Stepwise substitutions in a nanobody against a STAS/SEC14 domain protein

The target is a STAS/SEC14 domain-containing protein from Pseudodesulfovibrio, and the sequence used here may be just one domain of it.

Target sequence: MPYTYEVQKTDGYIFLTSSGEIRSEEDLVSLGRSMKDLAARLDCRRFLIDERSVDMKIDPLTLTEFAEGRIDEPRSNMRVAVIYTPENLSRLHWIETFLQNRCIPYRQFSSFEQATQWLMS

Starting nanobody sequence: EVQLVESGGGLVQAGGSLRLSCAASGSDFRTFQQRWYRQAPGKQRELVASIDINGITYYVDSVKGRFTISRDNAENTLYLQMNSLKPEDTAVYYCWDLRIDKDVTSYWGQGTQVTVSS

The two are predicted to dock like this:
């Protein structure tokens, strides 16, 4: 099943509910471009992304290269909270540390409440 | 108000081809993403293909390599080229258009029937 998402605008943030599979860097790049466009159209720079229904089929090397590319193109005006399953949160925590060390406002969570609390702080 | 009108459905023998069209009223400035869905009798509506404003496409595995989603911006029309059709492709096909201009609004067409005989 391809990666897809539904868009909702709430008071204060854009909510993406995602499903399907992330199979390549192209999927990640496409999502990033979509988020930039959504932020401009909706005049909102806070994103909540629920990825608990997403299967991460992308290999670790490709994911590392994508994360490094975000350093060279920082999104200083965007704040992103992602909700993962506990399993994916554990496996993907290194991405959060990597981005946090570069002052990118990105956090991962296992609950909606914790994610929204951080996103709106 | 955006109206979406699908056309191009019909009866075709297995292995044949059809091209579906979805004409949208109004300007496409606010279009963010467009999709084709289908619904077979007794089944839930399922995603078939999508295209975003950057031209990036996605396909469900069962149609990949056989179906092509495309868009003609001059005609404000979405297409689905369906090749190598199989009986399991028999369904009502719906176009869907997500418009974003300070608000998030989605629109559905009324559907067009595709029937693939064995």
């Amino acid at each position: 099943m391809p990666y897809t998402y539904e868009v909702q605008k709430t008071d204060g943030y854009i909510f993406l509910t995602s499903s399907g599979e992330i199979r390549s860097e192209e999927d990640l790049v496409s999502l990033g471009r979509s988020m930039k466009d959504l932020a401009a159209r909706l005049d909102c720079r806070r994103f909540l992304i629920d990825e608990r229904s997403v299967d991460m089929k992308i290999d670790p090397l490709t994911l590392t290269e994508f994360a490094e590319g975000r350093i060279d193109e920082p999104r200083s005006n965007m704040r992103v909270a992602v909700i993962y399953t506990p399993e994916n949160l554990s496996r993907l925590h290194w991405i959060e540390t990597f981005l946090q060390n570069r002052c990118i406002p990105y956090r991962q969570f296992s609950s909606f409440e914790q994610a929204t609390q951080w996103l709106m702080s | 108000e955006v109206q979406l009108v699908e056309s191009g459905g019909g009866l075709v023998q297995a292995g044949g081809s059809l091209r579906l069209s979805c004409a949208a009223s109004g300007s496409d400035f606010r279009t963010f993403q467009q999709r084709w869905y289908r619904q077979a009798p007794g089944k839930q509506r399922e995603l078939v293909a999508s295209i975003d404003i950057n031209g990036i496409t996605y396909y469900v595995d069962s149609v990949k390599g056989r179906f092509t989603i495309s868009r003609d911006n001059a005609e404000n029309t979405l297409y689905l080229q369906m090749n190598s059709l199989k009986p399991e492709d028999t369904a009502v096909y719906y176009c869907w258009d997500l418009r974003i201009d300070k608000d998030v609004t989605s629109y559905w067409g009324q559907g067009t029937q595709v029937t693939v005989s064995s």

Residues are numbered sequentially along each chain, without an antibody numbering scheme. The site combines the target's N-terminal loop and strand, from Pro2 to Lys9, with a helical surface from Glu26 to Leu42 and the loop before it.

At the start, the binder's CDR1 rests Phe32 against the helix, while its Arg35 reaches the strand. CDR3 lies against target Val7, Arg41 and Leu42. All structures and outcomes here come from computation, and none has been checked by experiment.

1. The first step makes R30S/I100V in the starting design. Binder Arg30 in CDR1 and Ile100 in CDR3 both hydrogen-bond through their backbones to target Arg41, and Ile100 also lies against Arg41 and Leu42. The pair is predicted to be advantageous and becomes the running best. Both backbone bonds persist, Val100 adds target Leu38, and binder Leu98 meets target Val7, although binder Asp61 loses its salt bridge to target Arg23. CDR3 may sit more snugly, but neither substitution can be credited alone.

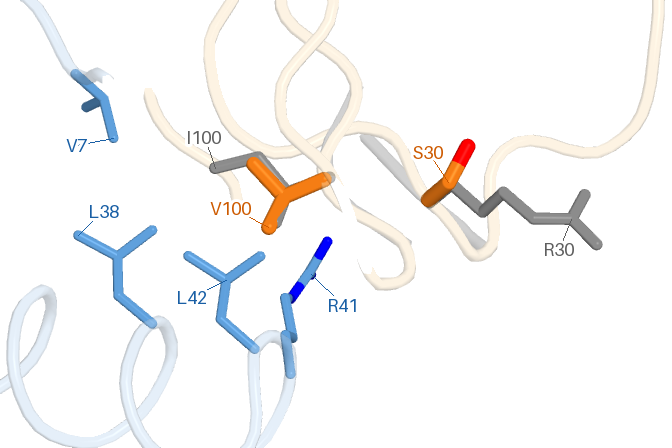
R30S/I100V is shown near target Val7, Leu38, Arg41 and Leu42, with old side chains gray, new ones orange and target residues blue. Each close-up shows one of several predicted models, with close polar atoms joined by dashes; the text counts only contacts that most of the models share.

2. T31E replaces a CDR1 threonine whose backbone hydrogen-bonds to target Arg41. The variant is predicted to bind worse and is dropped. Glu31 finds no lasting partner, though binder Ile53 gains contact with target Asp37. The lost bond is a plausible cost, and placing an acid near an arginine does not guarantee a salt bridge.

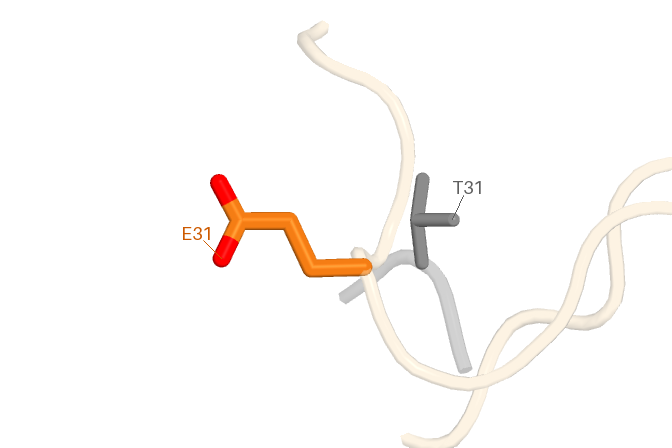
T31E is shown with no target residue near enough to draw.

3. V100P alters the binder valine that touches target Leu38, Arg41 and Leu42. It is predicted to be severely damaging, so valine stays. No reliable bound arrangement emerges. Proline restricts the backbone and may prevent the loop shape that bonds to Arg41.

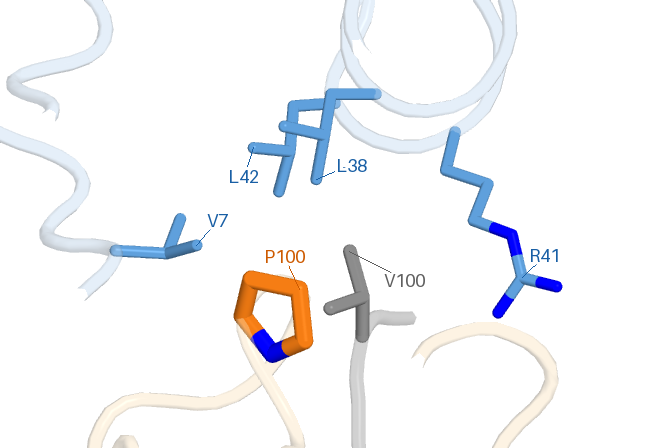
V100P is overlaid on the earlier pose beside target Val7, Leu38, Arg41 and Leu42.

4. T31Q/D103W changes binder Thr31, with its backbone bond to target Arg41, and binder Asp103, which only grazes target Lys9 and Leu42. The variant is far inferior by the score and is discarded. Its placement is uncertain, so the fault could lie with a disturbed CDR1, the bulky tryptophan, or both.

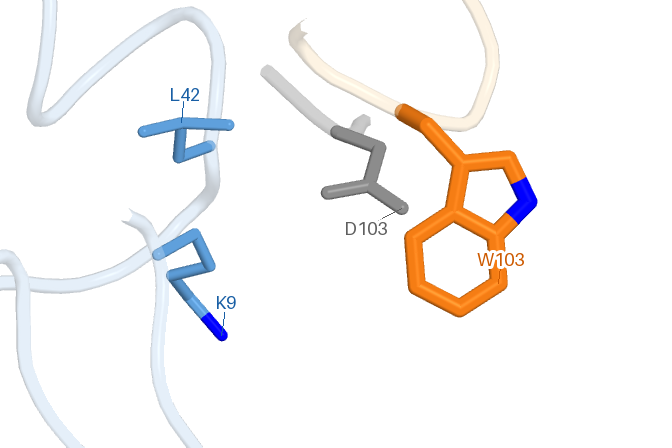
D103W is overlaid on the earlier pose beside target Lys9 and Leu42.

5. T31E/V100Q replaces two binder residues that hold target Arg41 through their backbones, with Val100 also touching Leu38 and Leu42. Predicted binding is much worse, and the running best stands. The complex cannot be modelled reliably. T31E is already unfavorable alone, and a polar glutamine beside two leucines may add to the cost.

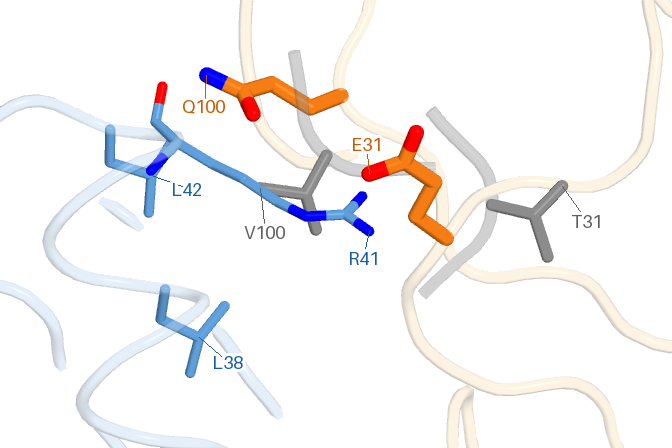
T31E/V100Q is overlaid on the earlier pose beside target Leu38, Arg41 and Leu42.

6. V100A shortens the binder side chain facing target Leu38, Arg41 and Leu42. The substitution is predicted to be tolerated, with no clear gain, so valine is retained. Ala100 keeps its backbone bond and contact with Arg41 but loses both leucines, and binder Phe32 loses target Asp37. This suggests that the hold on Arg41 matters more here than covering the leucines.

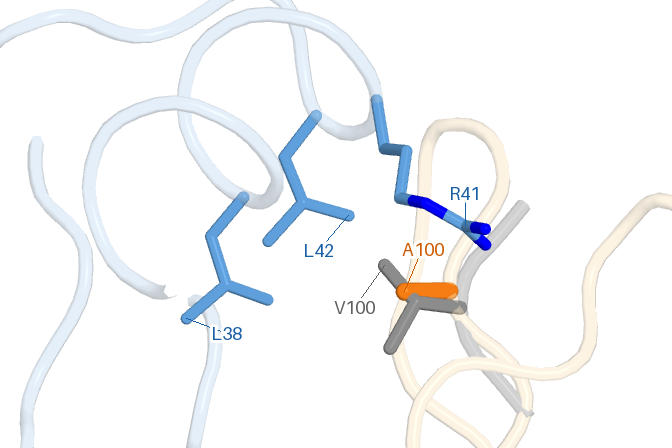
V100A is shown with target Leu38, Arg41 and Leu42.

7. L98G/D103S changes two CDR3 residues: Leu98, which contacts target Val7, and Asp103, on the fringe of target Lys9 and Leu42. Together they are predicted to be highly damaging, and neither is kept. There is no dependable model of the contacts. Glycine removes a hydrophobic side chain and may loosen the loop, but its effect is not isolated.

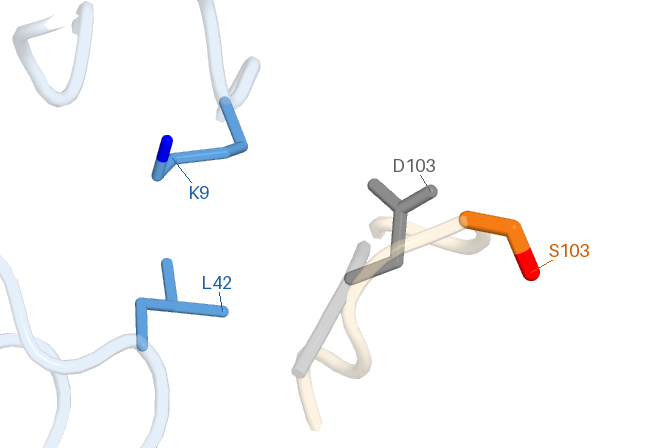
D103S is shown with target Lys9 and Leu42.

8. L98F puts an aromatic ring in place of the binder leucine next to target Val7. This variant is predicted to bind much worse, so leucine remains. Phe98 still reaches Val7, but binder Val104 no longer does, and binder Tyr58 loses target Pro2. The ring probably crowds a patch that two aliphatic side chains can share.

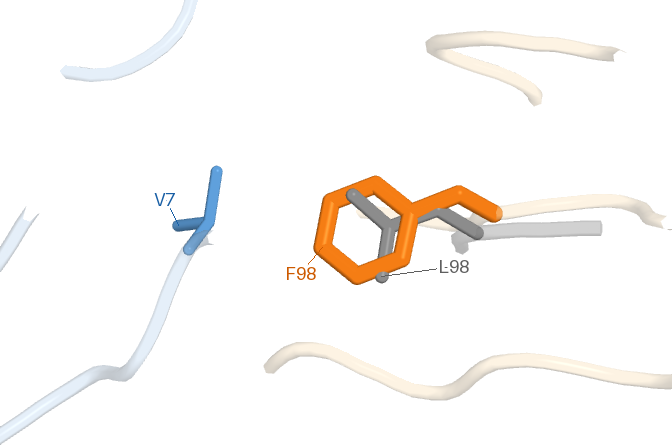
L98F is shown with target Val7.

9. V104P replaces the CDR3 valine that spans target Val7 on the strand and Leu42 on the helix. By the score it is far inferior, and it is set aside. The binder has no well-defined position on the target, perhaps because proline distorts this end of CDR3.

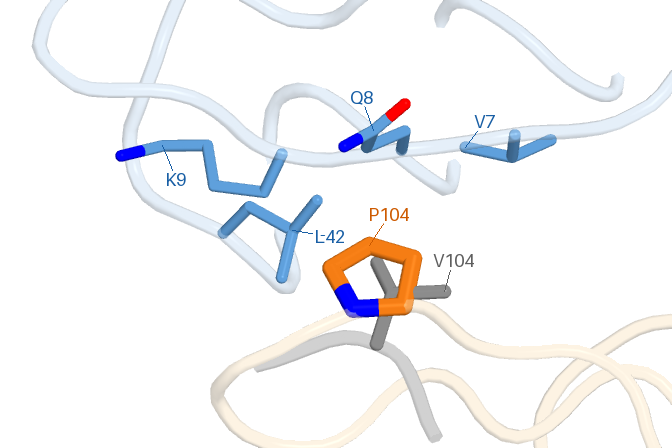
V104P is shown with target Val7, Gln8, Lys9 and Leu42.

10. F32Y adds a hydroxyl to binder Phe32, which sits among target Tyr5, Ser34, Asp37, Leu38 and Arg41. The change is predicted to be strongly damaging and is rejected. Tyr32 hydrogen-bonds to Tyr5 and the Ser34 backbone while still touching the other residues. These bonds may fail to repay the cost of stripping water from the hydroxyl and fitting it into a tight space.

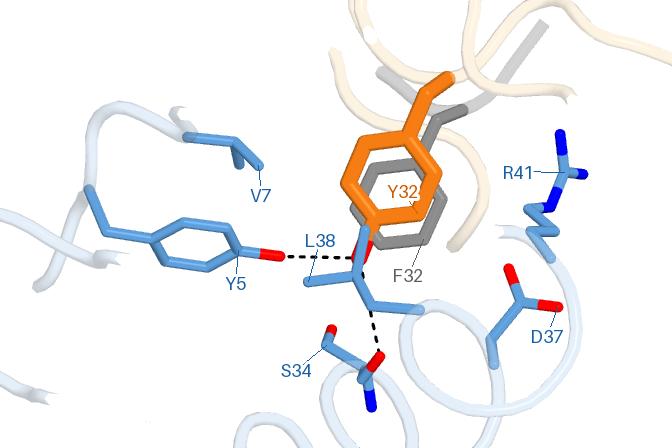
F32Y is shown with target Tyr5, Val7, Ser34, Asp37, Leu38 and Arg41.

11. R35H exchanges the binder arginine that hydrogen-bonds to the target Tyr5 backbone and forms a salt bridge with Glu6. Predicted binding is worse, so arginine stays. The binder adopts a different pose, with His35 against target Pro60. Shorter and mostly uncharged, histidine probably cannot maintain the attachment to the strand.

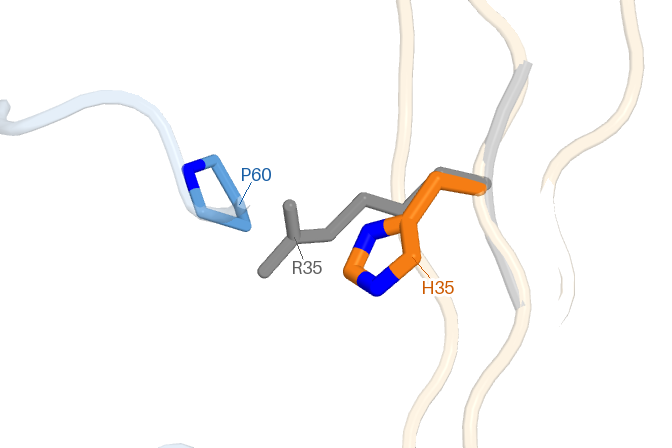
R35H is shown near target Pro60, with the old binder overlaid on the new pose.

12. S30A/V100S changes binder Ser30 and Val100, both backbone-bonded to target Arg41, with the valine also meeting Leu38 and Leu42. The pair is far inferior by the score and is not carried forward. No trustworthy complex results. Since alanine is tolerated at position 100, small size alone is an unlikely cause, leaving serine's polarity, the change at position 30, or their combination.

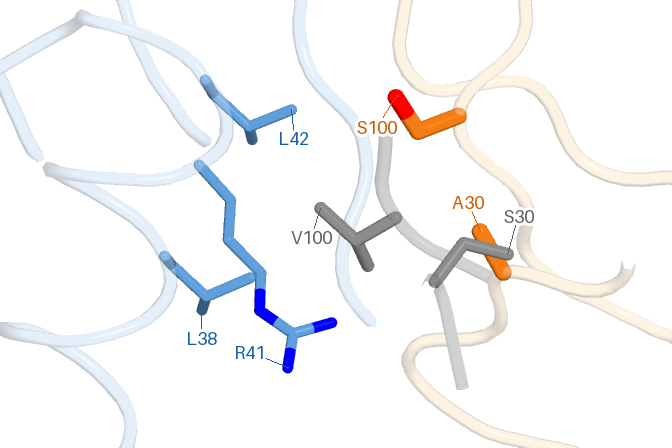
S30A/V100S is shown with target Leu38, Arg41 and Leu42.

13. I56Y enlarges a CDR2 residue that only brushes target Ser30. The variant is predicted to bind better and becomes the running best. Tyr56 lies against target Glu26, Asp27 and Ser30 and hydrogen-bonds to Asp27. Binder Asp52 and Asn54 gain hydrogen bonds to target Ser30 and Asp37, respectively, and binder Asp61 regains its salt bridge to target Arg23, while binder Phe32 loses target Asp37. Tyrosine seems to suit this polar start of the helix, where its ring covers more surface and its hydroxyl can find an acidic partner.

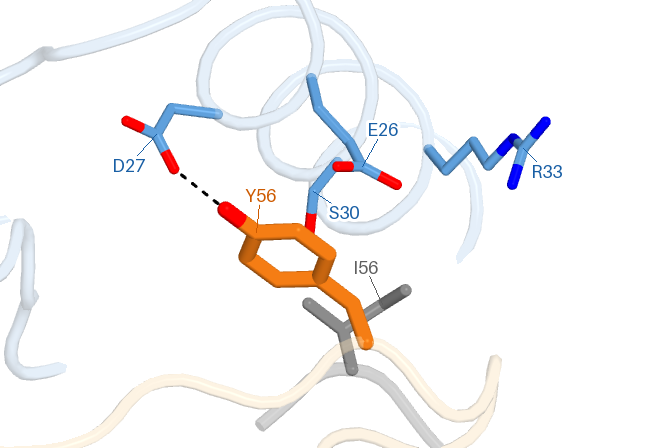
I56Y is shown with target Glu26, Asp27, Ser30 and Arg33.

14. V100R/V104I enlarges two CDR3 valines, the first touching target Leu38, Arg41 and Leu42, the second Val7 and Leu42. The combination is predicted to be very damaging, and both valines stay. The bound geometry is unresolved. Arginine would bring bulk and like charge next to target Arg41, though isoleucine may contribute too.

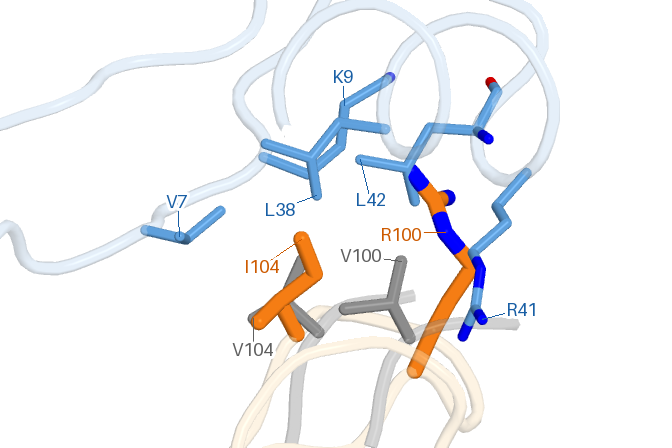
V100R/V104I is overlaid on the earlier pose beside target Val7, Lys9, Leu38, Arg41 and Leu42.

15. T105V swaps a hydroxyl for a methyl group at a CDR3 position with no persistent target contact. It is inferior by the score, so threonine is kept. Val105 has no lasting partner either, and the contacts do not explain the result.

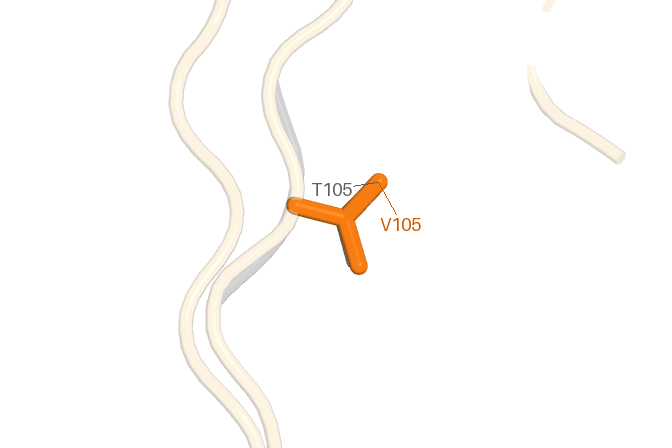
T105V is shown with no target residue within drawing distance.

16. F32Y/D101Y changes binder Phe32, now against target Ser34, Leu38 and Arg41, and binder Asp101, which skims Arg41 and Leu42. The design is predicted to bind far worse and is dropped. Tyr32 bonds to the Ser34 backbone and keeps Leu38 and Arg41, while Tyr101 hardly reaches Arg41. Binder Lys102 gains a backbone bond to target Arg41, but binder Asp52 loses its bond to target Ser30. Given step 10, F32Y could account for the decline by itself.

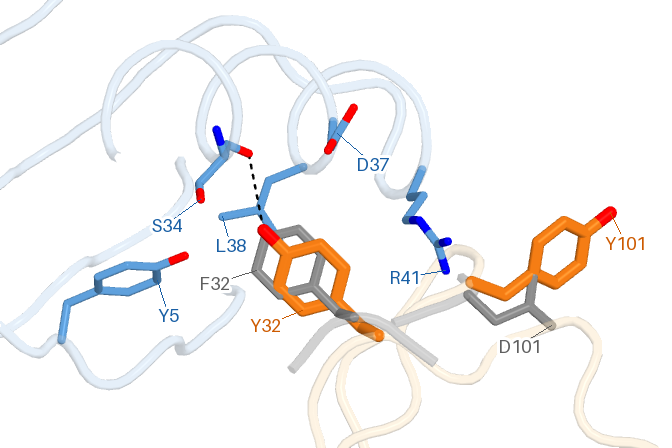
F32Y/D101Y is shown with target Tyr5, Ser34, Asp37, Leu38 and Arg41.

17. Y58K replaces a CDR2 tyrosine that rests against target Pro2. The substitution is predicted to be advantageous and joins the running best. Lys58 keeps the Pro2 contact, hydrogen-bonds to the target Tyr3 backbone and forms a salt bridge with Asp27. Binder Phe32 regains target Tyr5 and Asp37, while binder Asn54 loses its bond to Asp37. Lysine likely fits because its carbon chain can cover the proline while its charged tip reaches polar partners.

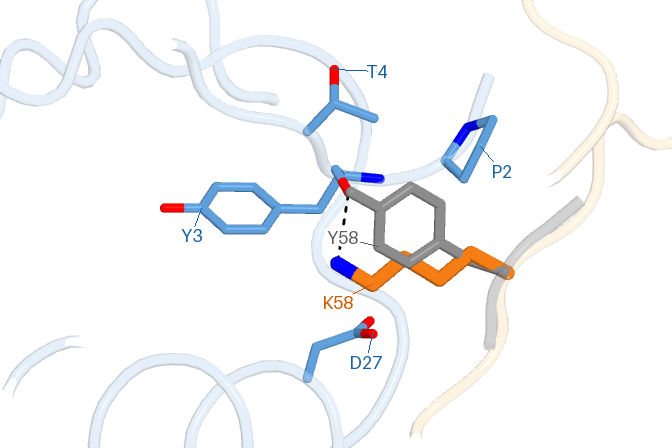
Y58K is shown with target Pro2, Tyr3, Thr4 and Asp27.

The overall best design carries R30S/I56Y/Y58K/I100V. It is predicted to bind far better than the start, and its interface is modelled with confidence.

Final nanobody sequence: EVQLVESGGGLVQAGGSLRLSCAASGSDFSTFQQRWYRQAPGKQRELVASIDINGYTKYVDSVKGRFTISRDNAENTLYLQMNSLKPEDTAVYYCWDLRVDKDVTSYWGQGTQVTVSS

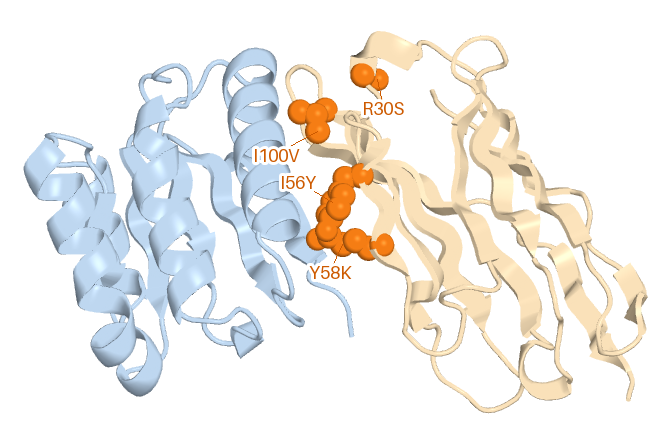
The final complex is shown with the target pale blue, the binder pale orange and the side chains that differ from the start as orange spheres.

The predictions favor a binder that holds the target's helix and N-terminal strand together. At one end of the helix, they favor Phe32 against target Leu38 and its neighbors, with backbone bonds from binder positions 30, 31 and 100 to target Arg41. Position 100 suits a small nonpolar residue, valine or alanine. Along the strand, binder Arg35 supplies a long, positive side chain for target Glu6, while aliphatic Leu98 and Val104 share target Val7. At the helix's acidic start, binder Tyr56 and Lys58 offer target Asp27 a hydrogen bond and an opposite charge.

In the binder, the predictions disfavor glutamate at 31, tyrosine at 32, histidine at 35, phenylalanine at 98, proline at 100 or 104, and valine at 105. Polar or charged residues at 100 and glycine at 98 also look risky, although they appear only alongside other substitutions.